Biochemist: A phenylalanine sits beside a proline in a loop of our target, the DUF1273 domain-containing protein from a Clostridiales bacterium.

The target sequence is MEQLRIETTEKITSCAFTGHRRLGEDFDPERLKKEIESCVSRGVSLFYCGMAAGFDLYAAECVVELKRKLPFLRLAACIPCDGQEKYFSFEDKKRYVKILASCDEKILLAERYFRGCMQRRNAYMAERADALIAYCRKEKGGAAHTLNCFLKKGKPVFNV

The starting minibinder, 63 residues long, is QTIKIPKGDLTIDRALQKLYLKYAPRMDRASMNKDGNYVILFDGKKHILYLNEKEDEYEVKEL

Predicted starting complex, target first:
């Protein structure tokens, strides 16, 4: 017990994901799984996922598997535009469909692609989620931008 | 063996989470039944997580 009187530590109740579209050799699946579990222990029961290829699909699959054991957890898909998965590989399209079938919410933010729809989806998540789990290794790009938005809002970021 | 979790301020959802954290290799999928209790596949057998109101504890019992 420290300062506030002093201190009221607010629980986080929701968490978003952001990350690169390719998972490099430095990606540690076990670190991601542990961070998801840590967030749940801190009070998270709702995850937001942007459903992009790469990190997003992997993280969503981790949540779907955890939901089998902790079914009070919820997963919300934040889809930037209809047909987001149009150019995914065949395997990633199958993953996308399977994950969506396990989502508790599907939030379609635009009916069709337009320049900036991905940024709008990221802003939607940054406005609503209390925390971020990130896989970010670059100073520029969508993941870095989203990570910085969370930091500017004073929200915790866990870069795995 | 009967697993018990003191209720205190815990909801049944958070009791399920504590069970998962302690017993994860033995605990598989769970679902909520019509009574608001969790049916859990634990050590390959169906169990129920429920509130024992008399003892103010959540308990896990084999079905």
């Amino acid at each position: 017990m420290e300062q506030l009187r002093i201190e009221t530590t607010e629980k986080i109740t929701s968490c978003a994901f952001t990350g690169h579209r390719r998972l490099g050799e430095d990606f540690d699946p076990e670190r991601l799984k542990k961070e998801i579990e840590s967030c749940v222990s801190r009070g998270v029961s709702l995850f937001y996922c942007g459903m992009a290829a790469g990190f997003d699909l992997y993280a969503a699959e981790c949540v779907v598997e955890l939901k089998r054991k902790l079914p009070f957890l919820r997963l919300a898909a934040c889809i930037p535009c209809d047909g987001q998965e149009k150019y995914f590989s065949f395997e990633d399209k199958k993953r996308y469909v399977k994950i969506l079938a396990s989502c508790d919410e599907k939030i379609l933010l635009a009916e069709r692609y337009f320049r900036g729809c991905m940024q709008r989806r990221n802003a939607y998540m940054a406005e609503r989620a209390d925390a971020l789990i990130a896989y970010c290794r670059k100073e520029k790009g969508g993941a870095a931008h989203t990570l910085n938005c969370f930091l500017k809002k004073g929200k915790p970021v866990f870069n795995v | 063996q009967t697993i018990k979790i003191p209720k205190g301020d815990l909801t049944i959802d958070r009791a399920l989470q504590k069970l998962y954290l302690k017993y994860a290799p033995r605990m598989d999928r769970a679902s909520m039944n019509k009574d608001g209790n969790y049916v859990i596949l634990f050590d390959g057998k169906k169990h129920i997580l429920y509130l024992n109101e008399k003892e103010d504890e959540y308990e896990v019992k084999e079905l």

What are we judging it by?

Structural biologist: Each complex is a computed model, and each binding outcome is predicted from it rather than measured. We compare every variant with the incumbent, the best design so far.

Biochemist: Does changing the binder's alanine 30 to tryptophan weaken or strengthen binding?

Structural biologist: It greatly weakens predicted binding. Ala30, in the second strand, lies against target Pro71 and shares a backbone-to-backbone hydrogen bond with target Arg68. The variant has no reliable pose, perhaps because an indole cannot fit where the backbones come so close.

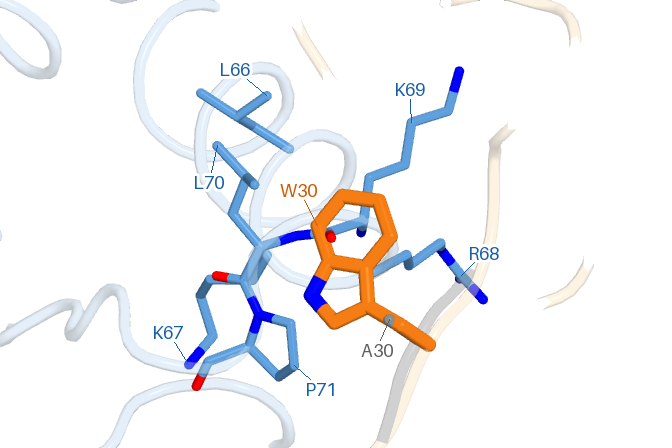
Alanine 30 to tryptophan on the incumbent's pose, with the old side chain gray, the new one orange and target residues, including Arg68 and Pro71, blue. The close-ups each come from a single predicted structure, whose polar contacts are dashed; the discussion ignores those that don't recur across predictions.

Biochemist: Does alanine 30 to methionine, with tyrosine 38 to arginine, reduce affinity?

Structural biologist: Yes, predicted affinity decreases. Ala30 and the third strand's Tyr38 both rest on target Pro71, and the variant cannot be placed with confidence. Crowding at position 30 or losing the aromatic ring could each be responsible.

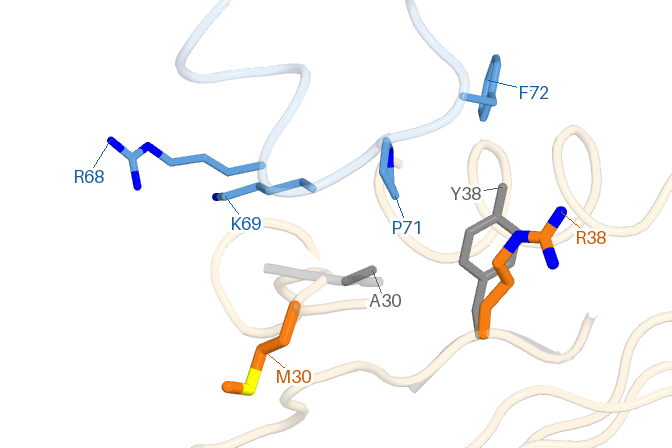
Alanine 30 to methionine and tyrosine 38 to arginine on the incumbent's pose, near target Arg68 and Pro71.

Biochemist: With aspartate 13 to tryptophan, does the variant bind less or more avidly than the incumbent?

Structural biologist: Less avidly, by prediction. Asp13, in the first helix, touches target Phe72. Two aromatic rings can stack, but no dependable pose emerges, so tryptophan may be too large here.

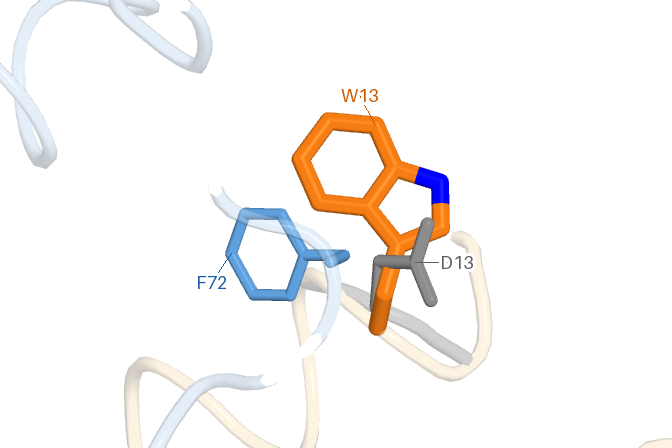
Aspartate 13 to tryptophan on the incumbent's pose, beside target Phe72.

Biochemist: In which direction do aspartate 13 to asparagine and glutamine 17 to valine push binding?

Structural biologist: Upward in the predictions, and both edits carry forward. Asn13 still touches target Phe72. Val17, on the same helix, gives up glutamine's hydrogen bond to target Ser41 but keeps its contacts with target Val40, Leu70 and Phe72, a greasy patch that plausibly prefers valine. Nearby, binder Leu16 gains target Phe72 and binder Leu21 reaches target Ser41, while binder Arg14 trades the target's Gly43 and Phe72 for the Ser41 backbone. Neither edit can take sole credit.

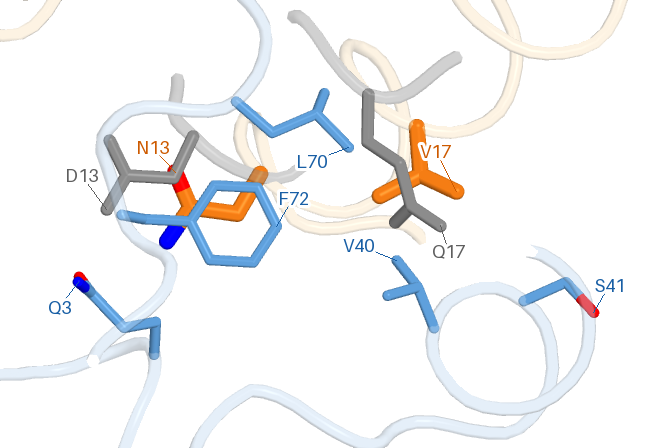
Glutamine 17 to valine and aspartate 13 to asparagine, with target Val40, Ser41, Leu70 and Phe72.

Biochemist: Might arginine 14 to glutamate, with valine 17 to arginine, make binding poorer?

Structural biologist: Yes, poorer binding is expected. Position 14 exchanges hydrogen bonds to the target's Val40 and Ser41 backbone for a salt bridge with its Lys11. Arg17 bonds to that Val40 backbone but leaves target Leu70, and binder Met27 loses its hydrogen bond to target Lys69. The new polar contacts apparently fail to repay those losses.

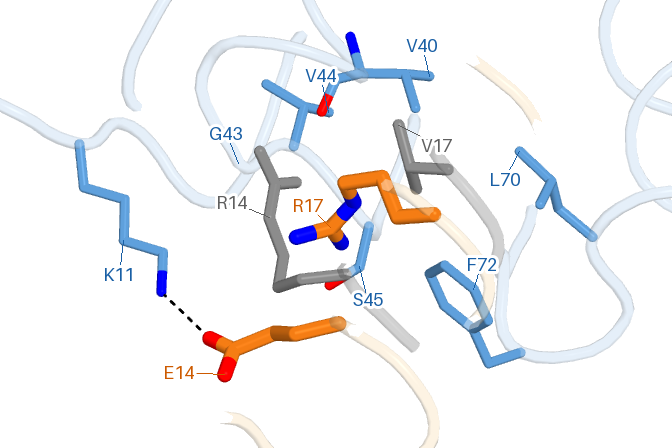
Valine 17 to arginine and arginine 14 to glutamate, with target Lys11, Val40, Leu70 and Phe72.

Biochemist: Does arginine 29 to proline weaken or strengthen binding?

Structural biologist: It sharply weakens modelled binding. Arg29 leans on target Arg68 despite their like charges. Proline removes that repulsion, yet leaves no credible pose. Its ring restricts the backbone and may distort the strand next to binder Ala30.

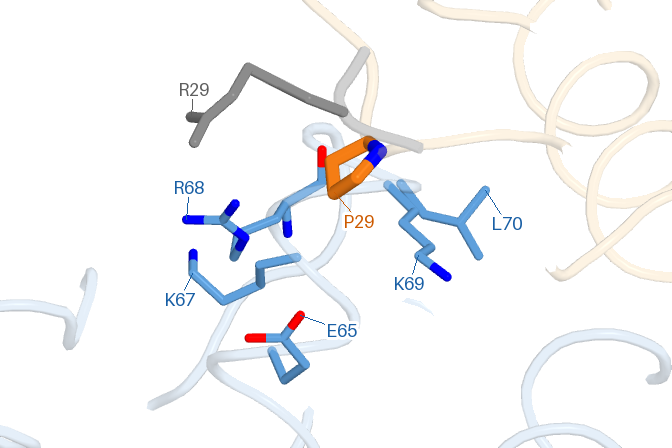
Arginine 29 to proline on the incumbent's pose, near target Arg68 and Lys69.

Biochemist: Do arginine 14 to lysine and serine 31 to glutamate reduce affinity?

Structural biologist: No, predicted affinity increases, and this becomes the incumbent. Lys14 drops arginine's hydrogen bonds to the target backbone and finds no stable partner, while Glu31, in the second strand, only grazes target Pro71, as serine does. The contacts don't explain the gain.

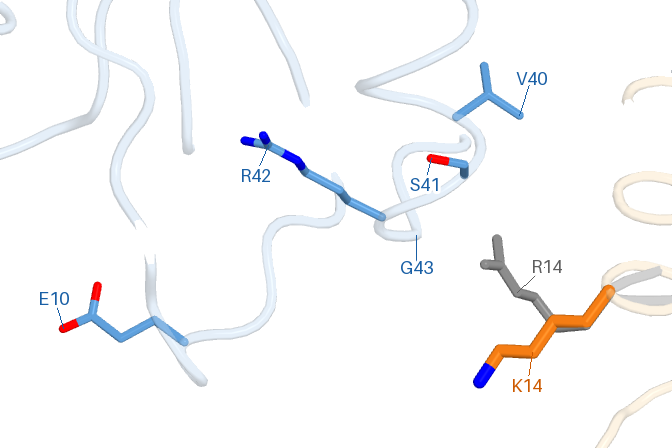
Arginine 14 to lysine, with target Glu10, Val40 and Ser41.

Biochemist: With aspartate 28 to glycine and glutamate 31 to aspartate, is binding less or more avid?

Structural biologist: Far less avid, as computed. Asp28 brushes target Arg68 and Lys69, and Glu31 brushes target Pro71. Neither replacement holds a contact, and the binder shifts on the target. Glycine and aspartate both tend to form strands poorly, which may matter here.

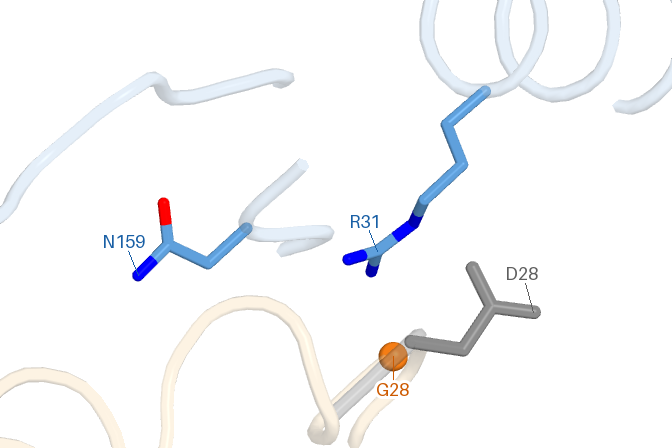
Aspartate 28 to glycine, with the incumbent overlaid on the variant's pose, near target Arg31 and Asn159.

Biochemist: Which way do methionine 27 to serine and aspartate 28 to lysine push binding?

Structural biologist: Steeply downward in the prediction, with no trustworthy pose. Met27, in a loop, lies against target Lys69 and makes a backbone hydrogen bond to it. Serine offers less packing surface, and Lys28 would bring positive charge toward target Arg68 and Lys69. Either could hurt.

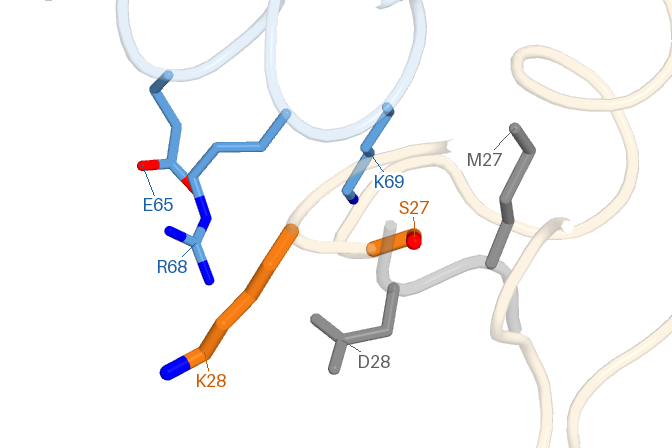
Aspartate 28 to lysine and methionine 27 to serine on the incumbent's pose, near target Arg68 and Lys69.

Biochemist: Might the arginine 29 to lysine variant bind more poorly?

Structural biologist: No, it is predicted to bind better, and the edit is kept. Both side chains only skim target Arg68 and Lys69, and both are positive. Lysine's smaller charged group may be easier to accommodate, but the contacts at this position show no clear cause.

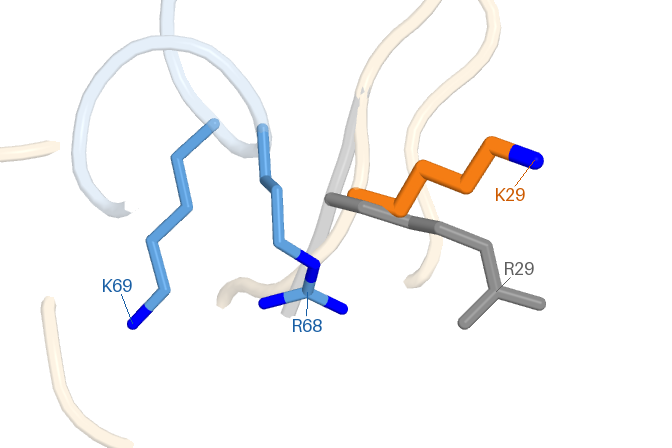
Arginine 29 to lysine, with target Arg68 and Lys69.

Biochemist: Do lysine 14 to glutamate and tyrosine 20 to isoleucine weaken or strengthen binding?

Structural biologist: They weaken predicted binding severely, leaving the pose uncertain. Tyr20, on the first helix, hydrogen-bonds to target Glu37 and nestles among the target's Leu66, Lys69 and Leu70. Isoleucine lacks both its reach and its hydroxyl. Glu14 should relieve repulsion from target Lys11, so I suspect the lost tyrosine, though this pair cannot establish that.

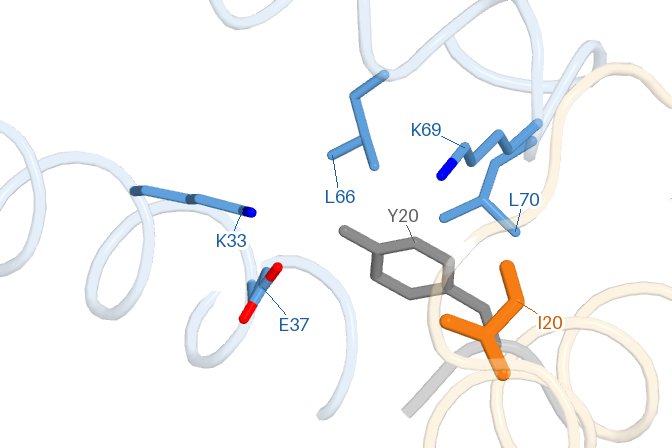
Tyrosine 20 to isoleucine on the incumbent's pose, near target Glu37, Leu66, Lys69 and Leu70.

Biochemist: Does methionine 27 to glutamine reduce affinity?

Structural biologist: Yes, computed affinity falls a long way, and no convincing complex forms. Glutamine has similar length and could make the same backbone hydrogen bond, which suggests that methionine's nonpolar contact with target Lys69 matters.

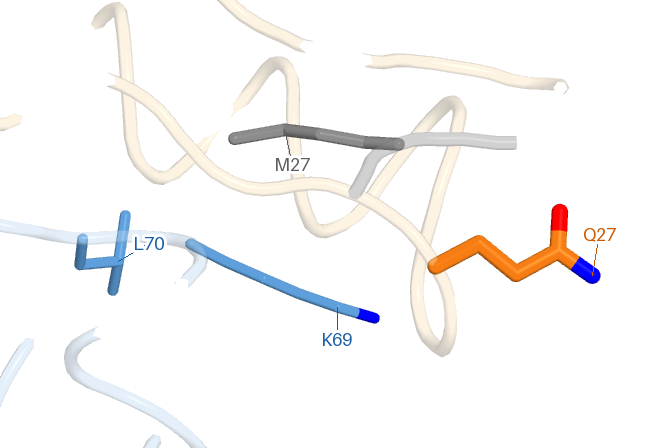
Methionine 27 to glutamine on the incumbent's pose, near target Lys69 and Leu70.

Biochemist: Does the leucine 21 to alanine variant bind less or more avidly?

Structural biologist: Much less avidly, the prediction says. Leu21 makes only glancing contact with target Glu37 and Ser41, and alanine maintains none. That seems too little to explain the drop; leucine may also support the binder's first helix.

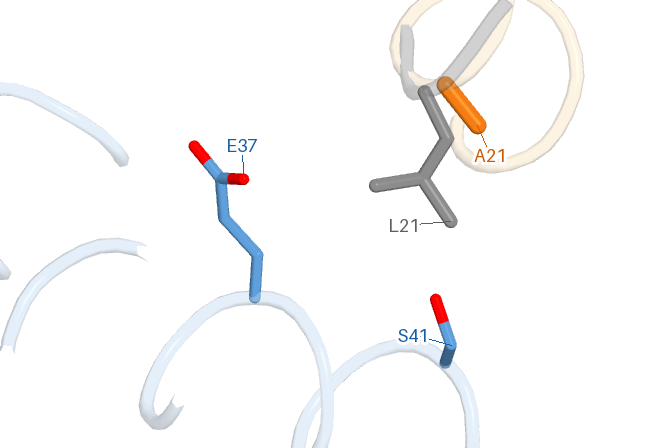
Leucine 21 to alanine, with target Glu37 and Ser41.

Biochemist: In which direction does leucine 21 to lysine push binding?

Structural biologist: Far downward, as modelled. Lysine could in principle pair with target Glu37, but the variant finds no reliable pose. Taken with alanine, this suggests that the position needs nonpolar bulk.

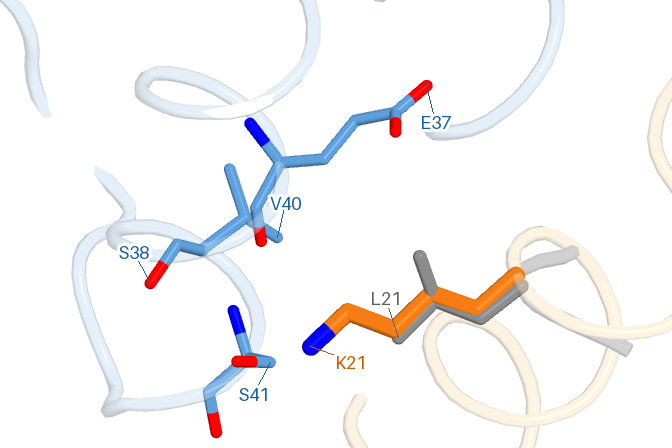
Leucine 21 to lysine on the incumbent's pose, near target Glu37 and Ser41.

Biochemist: Might tyrosine 20 to glutamine, with alanine 30 to arginine, make binding poorer?

Structural biologist: Yes, much poorer binding is expected, with no settled placement. One edit removes the ring lying on target Leu66 and Leu70; the other puts a long cation near target Arg68 and Pro71. Their effects cannot be separated here.

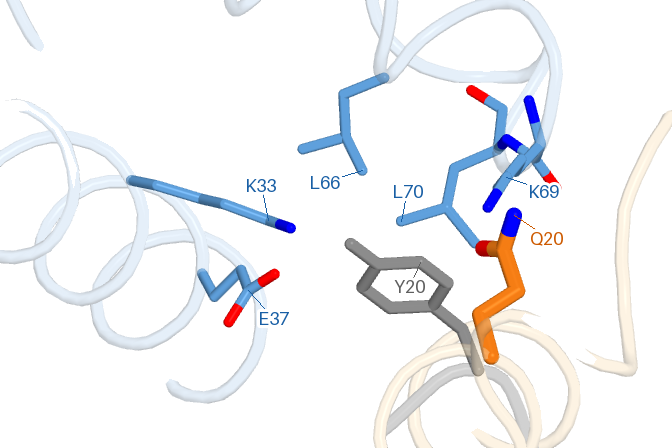
Tyrosine 20 to glutamine on the incumbent's pose, near target Glu37, Leu66 and Leu70.

Biochemist: Do valine 17 to glutamate and glutamate 31 to arginine weaken or strengthen binding?

Structural biologist: They weaken it greatly in the prediction, and the pose is unresolved. Burying a carboxylate against target Val40, Leu70 and Phe72 would probably be costly, though the charge reversal beside target Pro71 may contribute.

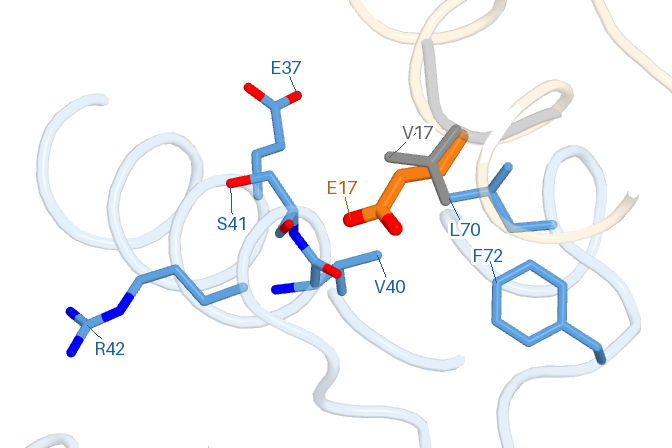
Valine 17 to glutamate on the incumbent's pose, near target Val40, Leu70 and Phe72.

Biochemist: Does tyrosine 20 to glutamine alone reduce affinity?

Structural biologist: Yes, predicted affinity drops steeply, with no dependable pose even though Ala30 is intact. Glutamine could donate a hydrogen bond to target Glu37, but, like isoleucine, it presumably cannot replace the ring's broad contact with the target's leucines.

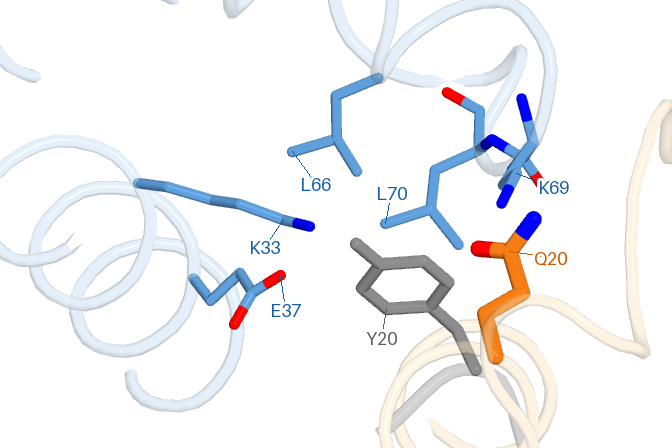
Tyrosine 20 to glutamine on the incumbent's pose, among target Glu37, Leu66, Lys69 and Leu70.

Biochemist: With aspartate 28 to serine and glutamate 31 to aspartate, is binding less or more avid?

Structural biologist: Far less avid, by prediction, and the binder cannot be reliably placed. In the present incumbent, Asp28 forms a salt bridge with target Arg68, which serine cannot make. Shortening Glu31, at the edge of target Pro71, may also cost something.

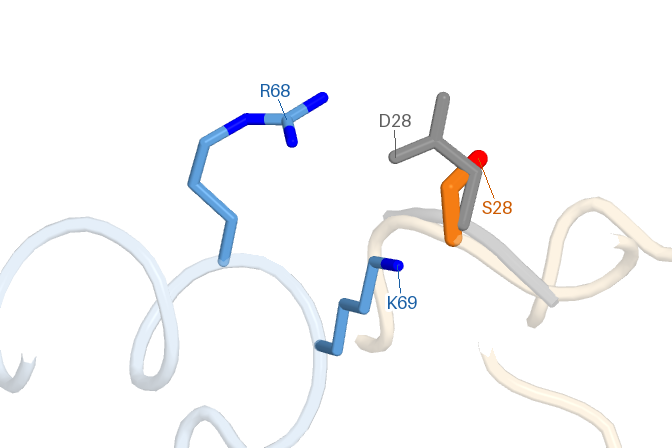
Aspartate 28 to serine on the incumbent's pose, near target Arg68 and Lys69.

Biochemist: Which design comes out best overall?

Structural biologist: The one carrying Asn13, Lys14, Val17, Lys29 and Glu31. It is predicted to bind far better than the start, with a confidently modelled interface.

Its sequence is QTIKIPKGDLTINKALVKLYLKYAPRMDKAEMNKDGNYVILFDGKKHILYLNEKEDEYEVKEL

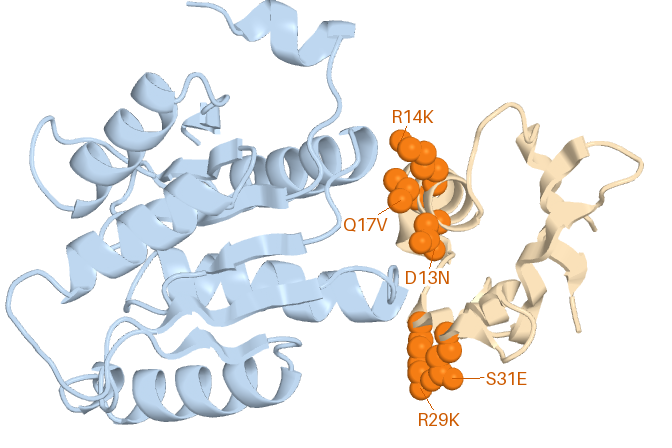
The final complex, with the target pale blue, the binder pale orange and side chains that differ from the start as orange spheres.

Biochemist: So what does this target want from a binder?

Structural biologist: The predictions favor a helix that covers the target's Val40, Leu70 and Phe72 with nonpolar side chains, here Leu16 and Val17, flanked by a modest one such as Asn13. They favor tyrosine at 20, spanning target Glu37 and the neighboring leucines, and leucine at 21 despite its light contact.

Along the target's Arg68 to Pro71 stretch, they favor methionine at 27, a small alanine at 30 where the backbones meet, and probably aspartate at 28 and tyrosine at 38, though those two change only in paired edits. Lysine is preferred to arginine at 29. They disfavor tryptophan at 13, bulk at 30, proline at 29, polar replacements at 20, 21 or 27 and, judging from paired edits, charge at 17.